# Supplementary Note: Stepwise Replacements in a Nanobody Against a DUF7674 Domain-Containing Protein

## Starting design and how it sits

The target is a DUF7674 domain-containing protein from unclassified Bacteroidota, possibly one domain of a longer chain. The binder is a nanobody of 112 residues. Residues are numbered sequentially along each chain.

Target sequence: METRIHKALYQWFPDAFSDDKKSVIESDYITLRRLAKYEIKLINGNCENKTEPFKIINLLYSEGSLYEKNTIENEFLKVIASEEKSMTLQEHLNLMPEALRSIYLKVILQN

Starting nanobody sequence: EVQLVESGGGLVQAGGSLRLSCVASGITIEDNLMAWYRQPPGNERDWVATIVGPWTDYADSVKGRFTVSRDNAKNTLYLQMNSLEPEDTATYYCWDHNTKIWGQGTLVTVSS

Co-folded model of the target and the binder:
């Protein structure tokens, strides 16, 4: 059964998932990690839409269950924090909506 | 050698104020993610406040009463604590995320 996270990410970021087989639904863990890698590509390419994944993640997080919040933290935010190397922490925060900044800092401090 | 040294703790009456300092040596803290934590007697270490660049964040229990700041010329992190309550009694620690170094802590005791 398709989750709220899977449905939202495929709807808003079809380019991130354009090679997928329609008969296979990946876990939220994989889907969020793939979005994180897509965001890293947007950052490295200095693409105008590099803020959009953070906006959608913020919306999903703000109304999310404990499961959804933890999964977003571990599979999206933590991946950005550990794997995106071209920007400083302050530059990462500048790309994020205000509410997401506090969450990102929590993730950073836990690592 | 990298060191963080906290100071400014002591005994204070409820409603009073204290300013804690954390002097860094061996590193420059200007762009670092820095935080204050506290450990109440017999309890785990709790997050209090965070600072990076222009951004600060606070635990709900201290919002409006505590202010974190940094003086880059002195390589020093501060925690201004106002309207202190007995529940604020703890050992306060400075943390630098970039080096993963803790200070030794400074004891704050708030009497009723």
């Amino acid at each position: 059964m398709e989750t709220r996270i899977h449905k939202a990410l495929y709807q808003w970021f079809p380019d991130a998932f354009s090679d997928d087989k329609k008969s296979v639904i990946e876990s939220d863990y994989i889907t969020l990690r793939r979005l994180a890698k897509y965001e890293i590509k947007l950052i490295n390419g200095n693409c105008e839409n590099k803020t959009e994944p953070f906006k959608i993640i913020n919306l999903l997080y703000s109304e999310g269950s404990l499961y959804e919040k933890n999964t977003i933290e571990n599979e999206f935010l933590k991946v950005i924090a550990s794997e995106e190397k071209s920007m400083t922490l302050q530059e990462h925060l500048n790309l994020m909506p205000e509410a997401l900044r506090s969450i990102y800092l929590k993730v950073i401090l836990q690592n | 050698e990298v060191q963080l040294v906290e100071s400014g703790g002591g005994l204070v009456q409820a409603g009073g104020s204290l300013r804690l300092s954390c002097v860094a040596s061996g590193i420059t803290i200007e762009d670092n993610l820095m935080a204050w934590y506290r450990q109440p007697p017999g309890n785990e270490r709790d997050w209090v406040a965070t600072i990076v660049g222009p951004w600060t964040d606070y635990a709900d229990s201290v919002k409006g009463r505590f202010t974190v700041s940094r003086d880059n010329a002195k390589n020093t992190l501060y925690l201004q604590m106002n309207s202190l309550e007995p529940e604020d009694t703890a050992t306060y620690y400075c943390w630098d995320h970039n080096t993963k170094i803790w200070g030794q802590g400074t004891l704050v005791t708030v009497s009723s």

The nanobody sits on a largely helical surface near the target's C-terminal end. At its center is a greasy patch formed by target residues L89, L93, L105, I108 and L109, with polar and charged neighbors such as Q90, N94, R101, S102 and K106 around it. In CDR1, binder L33 reaches into this patch, meeting L89, L105, I108 and L109. In CDR2, T50 lies against L109, V52 against L89 and L105, and W55 spreads over Q90, L93, N94 and R101, while D57 hydrogen-bonds to S102. In CDR3, the H97 side chain hydrogen-bonds to the backbone of I108 and also rests on that residue.

Every structure and every binding effect described here is a computed prediction, not a measurement, and any of them may be mistaken. Each step is compared with the template, the best-ranked design so far. Replacements enter the template only when the new design ranks above it.

## Step 1: D57→E

Replacing D57 with E is predicted to bind better, and E57 enters the template. This CDR2 position faces target S102. D57 hydrogen-bonds to S102; E57 keeps that bond and also lies against S102 and L105. The likely benefit is reach, since glutamate carries the same charge on a longer side chain. Elsewhere, Y37 and W47 gain contacts with L109 and V52 gains L93, while L33 loses L105 and I108.

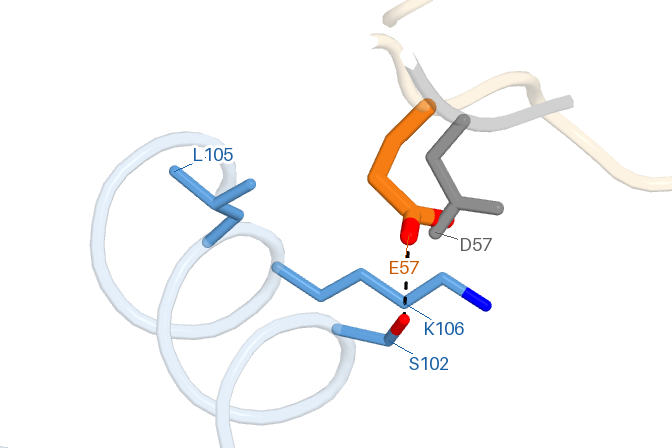
Close-up of D57→E, with the old side chain in gray, the new one in orange and target residues S102, L105 and K106 in blue. Each close-up shows one of several predicted models, with close polar atoms joined by dashes; the text follows the consensus of the predictions, so the two can differ.

## Step 2: H97→N

Replacing H97 with N leaves the predicted ranking about level, so the template keeps H97. In this template the CDR3 histidine makes only marginal contact with target I108, and N97 makes no steady contact at all. With so little to lose, a neutral result is unsurprising.

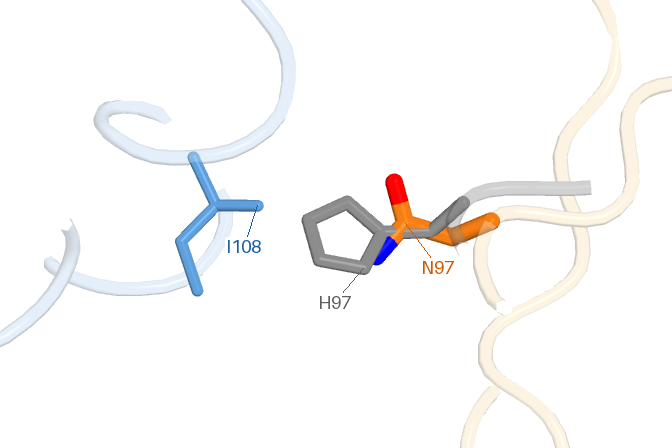
Close-up of H97→N beside target residue I108.

## Step 3: E57→Y

Replacing E57 with Y is predicted to be strongly damaging, and E57 stays. The glutamate hydrogen-bonds to target S102 and rests on S102 and L105. With tyrosine, the model no longer places the nanobody reliably, so the new side chain's contacts cannot be read. A plausible reason is that a bulky, uncharged ring is a poor substitute for a slim acid here.

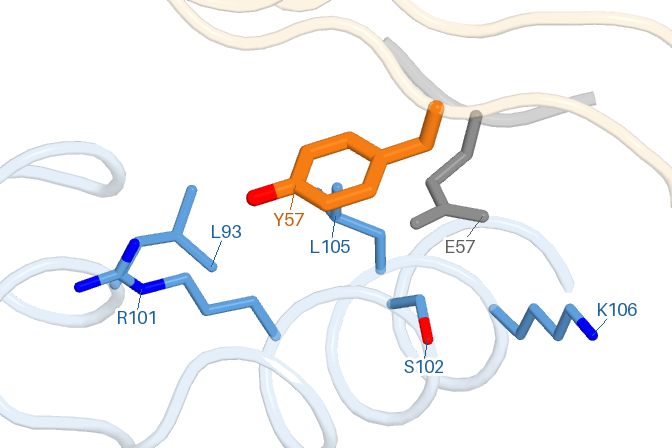
Close-up of E57→Y beside target residues L93, R101, S102, L105 and K106.

## Step 4: D31→E, W55→S, E57→N

Replacing D31 with E, W55 with S and E57 with N together ranks far lower, and none of the three is kept. In the template, D31 grazes target Q90, W55 covers Q90, L93, N94 and R101, and E57 holds S102. The combined design has no dependable predicted placement. Serine is much smaller than tryptophan and asparagine lacks glutamate's charge, so both changes may contribute, but the step cannot separate them.

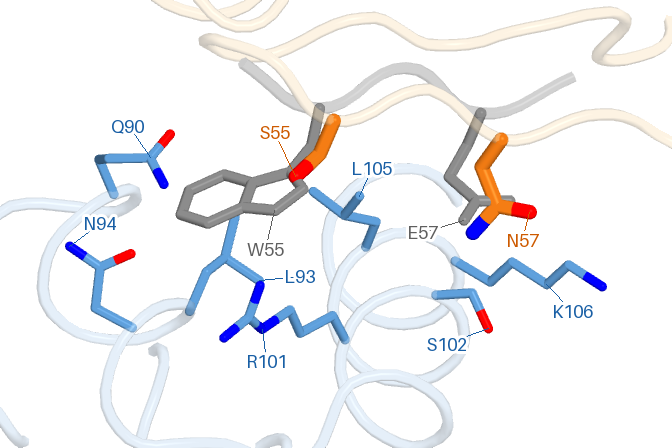
Close-up of E57→N and W55→S beside target residues Q90, L93, N94, R101, S102, L105 and K106.

## Step 5: W55→F, E57→D, K100→R

Replacing W55 with F, E57 with D and K100 with R gives a higher predicted affinity, and all three enter the template. F55 covers the same four target residues as W55, which suggests that a smaller aromatic ring suffices. D57, the starting residue, keeps the hydrogen bond to S102 but gives up L105. In CDR3, K100 has no steady contact, while R100 just reaches N111. H97 now hydrogen-bonds through its side chain to the backbone of I108 and gains L109, and L33 regains I108; Y37, W47 and V52 each lose a contact. The gain belongs to the set, not to any one member.

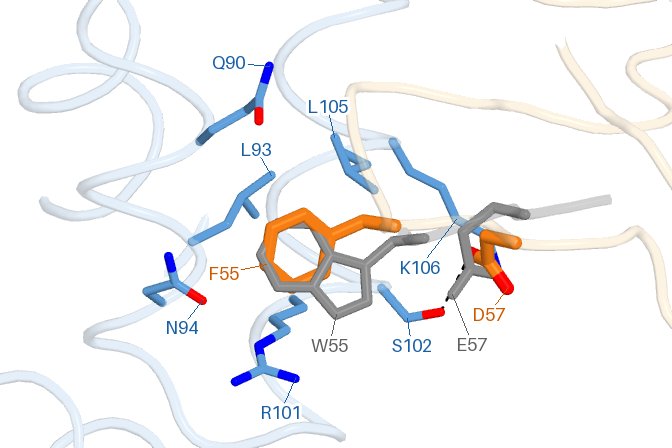
Close-up of W55→F and E57→D beside target residues Q90, L93, N94, R101, S102, L105 and K106.

## Step 6: H97→F

Replacing H97 with F is expected to hurt binding badly, and H97 remains. The histidine side chain hydrogen-bonds to the backbone of target I108 and lies against I108 and L109. Phenylalanine is greasy enough for those neighbors but cannot form the hydrogen bond, which may be part of the problem. The predicted placement becomes too uncertain to say more.

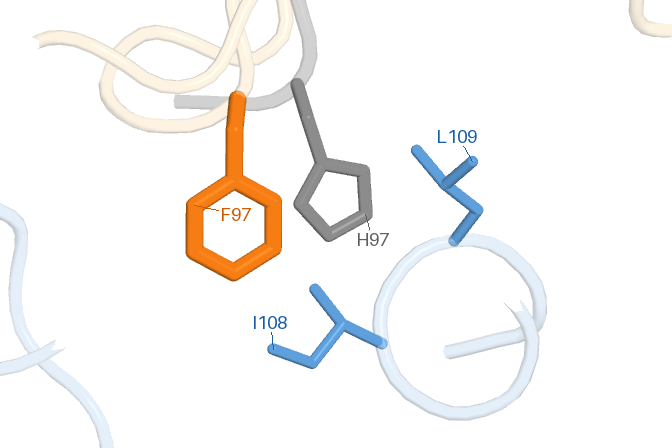
Close-up of H97→F beside target residues I108 and L109.

## Step 7: D31→Y, A35→E, R100→Y

Replacing D31 with Y, A35 with E and R100 with Y ranks far below the template, which is left as it was. All three original residues make only light contact: D31 with target S86 and Q90, A35 with L109, and R100 with N111. The new design's position is not predicted with confidence. Putting a charged glutamate near greasy L109 is one likely fault, though the three changes are not tested apart.

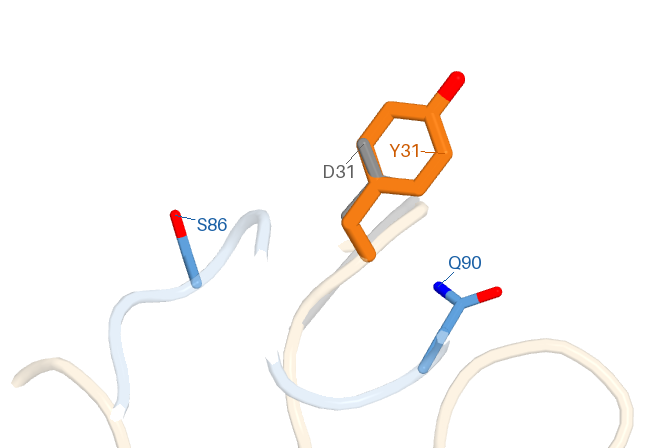
Close-up of D31→Y, laid onto the earlier design's pose, beside target residues S86 and Q90.

## Step 8: D57→N, N98→Q

Replacing D57 with N and N98 with Q is predicted to bind worse, so D57 and N98 stay. N57 actually gains a hydrogen bond to the backbone of target S102 while keeping its other contacts there. N98 only brushes S86, and Q98 loses even that. T50 and H97 both let go of L109, while W47 picks it up. The contacts at position 57 do not explain the drop; the lost negative charge may matter.

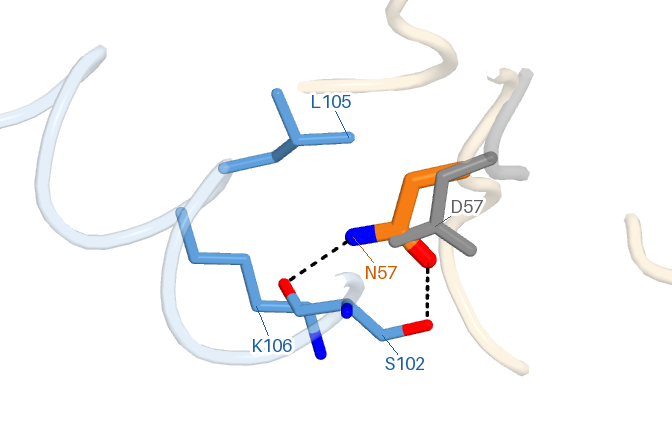
Close-up of D57→N beside target residues S102, L105 and K106.

## Step 9: T50→L, G53→N, D57→Q

Replacing T50 with L, G53 with N and D57 with Q is predicted to be severely damaging, and the template stands. In CDR2, T50 rests on target L109, G53 skims Q90, and D57 bonds to S102. No trustworthy arrangement emerges for the new trio. Glutamine removes the charge at position 57, as asparagine does, but the other two changes could equally be to blame.

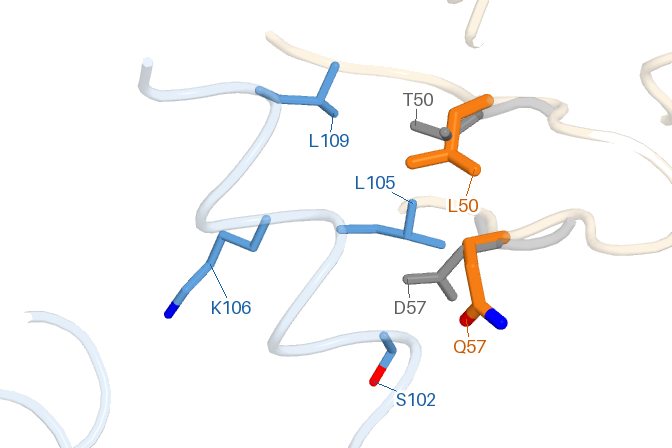
Close-up of D57→Q and T50→L beside target residues S102, L105, K106 and L109.

## Step 10: H97→N, T99→A

Replacing H97 with N and T99 with A ranks higher, and both enter the template. N97 gives up the hydrogen bond to the I108 backbone and the contact with I108, but still lies against target L109. Position 99 has no steady contact before or after. L33 gains L105. The contacts only partly account for the improvement, and it cannot be assigned to either replacement.

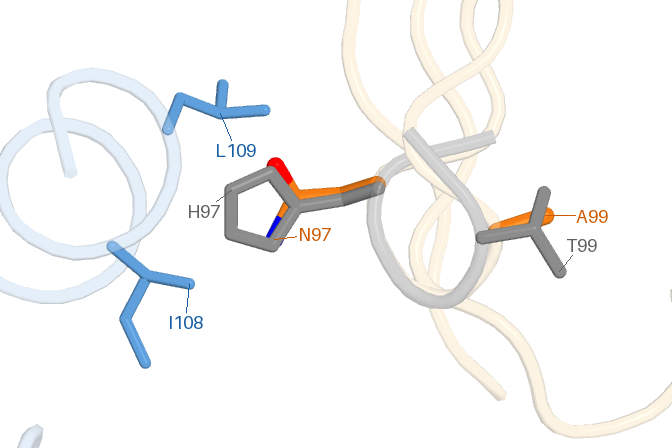
Close-up of H97→N and T99→A beside target residues I108 and L109.

## Step 11: A35→S

Replacing A35 with S lowers the predicted affinity, and A35 is retained. Both side chains touch target L109 only lightly. W47 gains L109, but L33 loses L105. Serine adds a polar group beside a greasy residue, a modest mismatch that may explain the decline.

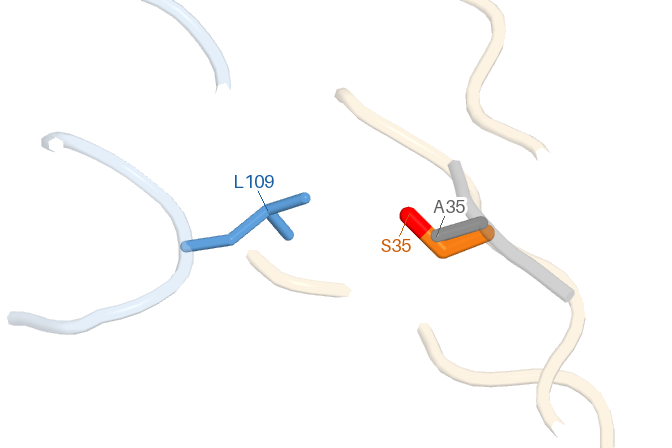
Close-up of A35→S beside target residue L109.

## Step 12: D31→Y, T50→V, N97→G

Replacing D31 with Y, T50 with V and N97 with G is predicted to bind far worse, and nothing is carried forward. Y31 still lies against target M87, as D31 does, and V50 rests more firmly on L109. G97, with no side chain, loses L109. Y37 and W47 gain L109, but L33 loses both L105 and L109, and D57 no longer rests on S102. Weakened central packing is a reasonable explanation, though its source among the three is unresolved.

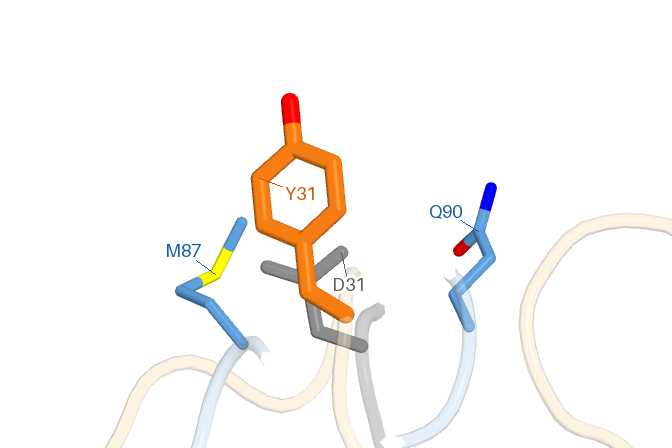
Close-up of D31→Y beside target residues M87 and Q90.

## Step 13: F55→N, N97→L, R100→S

Replacing F55 with N, N97 with L and R100 with S is expected to hurt greatly, and the template is unchanged. F55 covers target L93, N94 and R101; N97 rests on L109; the R100 side chain hydrogen-bonds to the backbone of N111. The altered nanobody cannot be placed reliably. Losing the aromatic ring at 55 probably costs packing, but the other two changes share the suspicion.

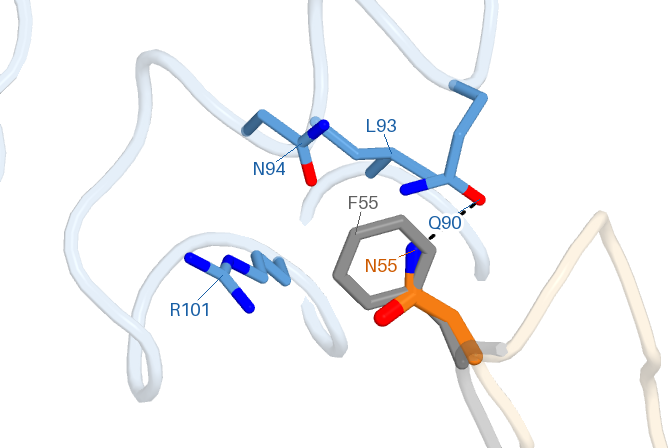
Close-up of F55→N beside target residues Q90, L93, N94 and R101.

## Step 14: L33→E, V52→A, N98→Y

Replacing L33 with E, V52 with A and N98 with Y ranks far lower, and all three original residues stay. L33 meets target L89, L105, I108 and L109, V52 meets L89, and N98 barely reaches S86. The prediction offers no firm pose for the new design. A charged glutamate is ill suited to that greasy patch, which is the likeliest reason, although the changes come together.

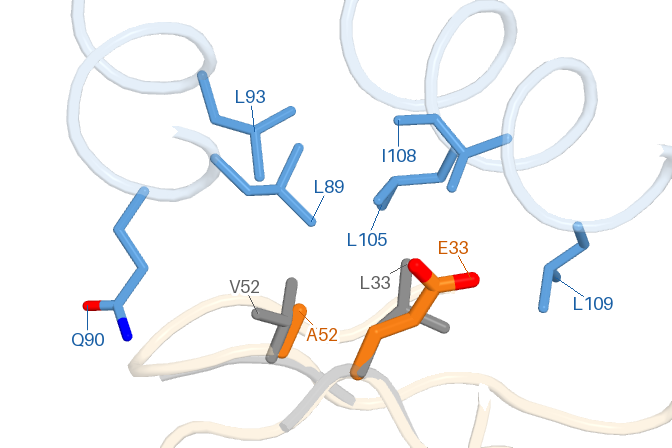
Close-up of L33→E and V52→A, laid onto the earlier design's pose, beside target residues L89, Q90, L93, L105, I108 and L109.

## Step 15: D57→K

Replacing D57 with K is predicted to be highly damaging, and D57 holds its place. The aspartate hydrogen-bonds to target S102 and rests on it. Lysine reverses the charge, the probable cause, and leaves the binding position poorly defined.

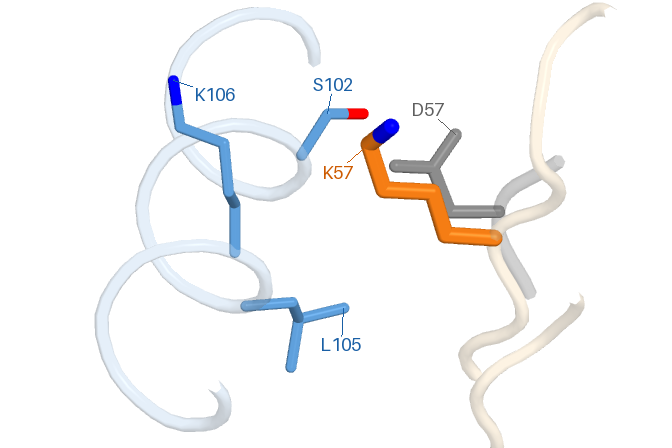
Close-up of D57→K beside target residues S102, L105 and K106.

## Step 16: A35→L

Replacing A35 with L ranks far lower, and A35 stays. L35 makes fuller contact with target L109, yet L33 loses L105 and I108, and W47 loses K106. The larger side chain probably disturbs its neighbors, costing more than it adds.

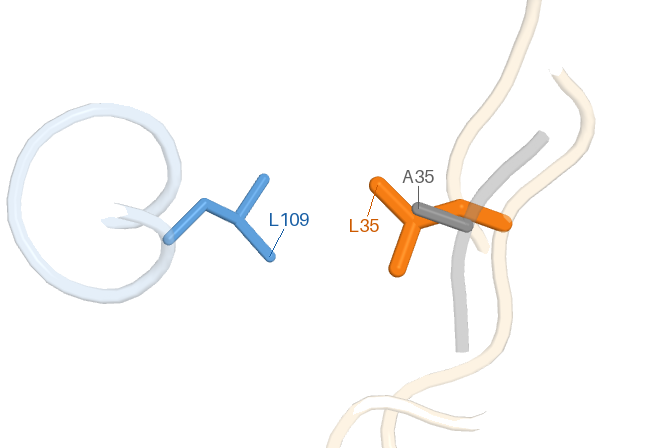
Close-up of A35→L beside target residue L109.

## The resulting design

The best-ranked design is the template from step 10. It differs from the start by W55→F, H97→N, T99→A and K100→R, and it ranks far higher in the predictions. Its modelled interface carries moderate confidence.

Sequence of the best-ranked design: EVQLVESGGGLVQAGGSLRLSCVASGITIEDNLMAWYRQPPGNERDWVATIVGPFTDYADSVKGRFTVSRDNAKNTLYLQMNSLEPEDTATYYCWDNNARIWGQGTLVTVSS

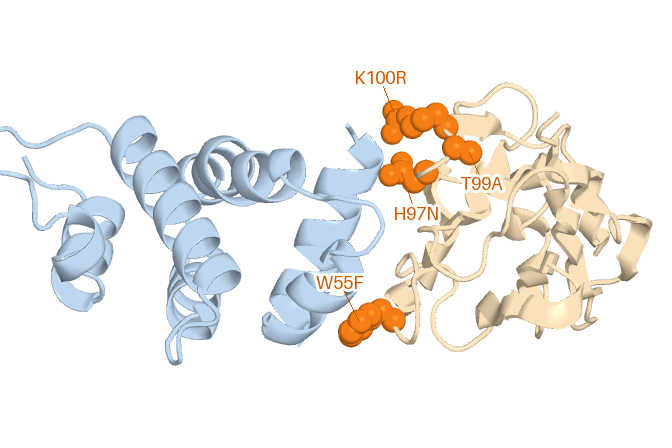
The whole final complex, with the target in pale blue, the binder in pale orange and the side chains that differ from the start as orange spheres.

## What this target wants from a binder

The predictions favor a greasy center with a few well-placed polar contacts around it. L33 is the central anchor, touching L89, L105, I108 and L109, with V52 beside it on L89. Their only test is a joint one, but it argues against a charge at 33.

Position 57 favors a short acid facing S102. Both D and E serve in well-ranked designs, whereas Y and K, each tested alone, fare far worse. N and Q also accompany losses, though always with other changes.

Position 55 favors an aromatic side chain over L93, N94 and R101: W and F both serve, while S and N appear only in poorly ranked combinations. Position 97 favors a modest polar residue near L109. H and N both work, F alone is strongly disfavored, and L and G fall in losing sets.

Position 35 favors alanine. Serine alone ranks lower and leucine alone far lower, so extra contact with L109 is no guarantee of gain. At position 100, arginine can reach N111, but its benefit is never isolated. Overall, the predictions advise against charge in the greasy center, bulk at 35, and the loss of the acid at 57 or the ring at 55.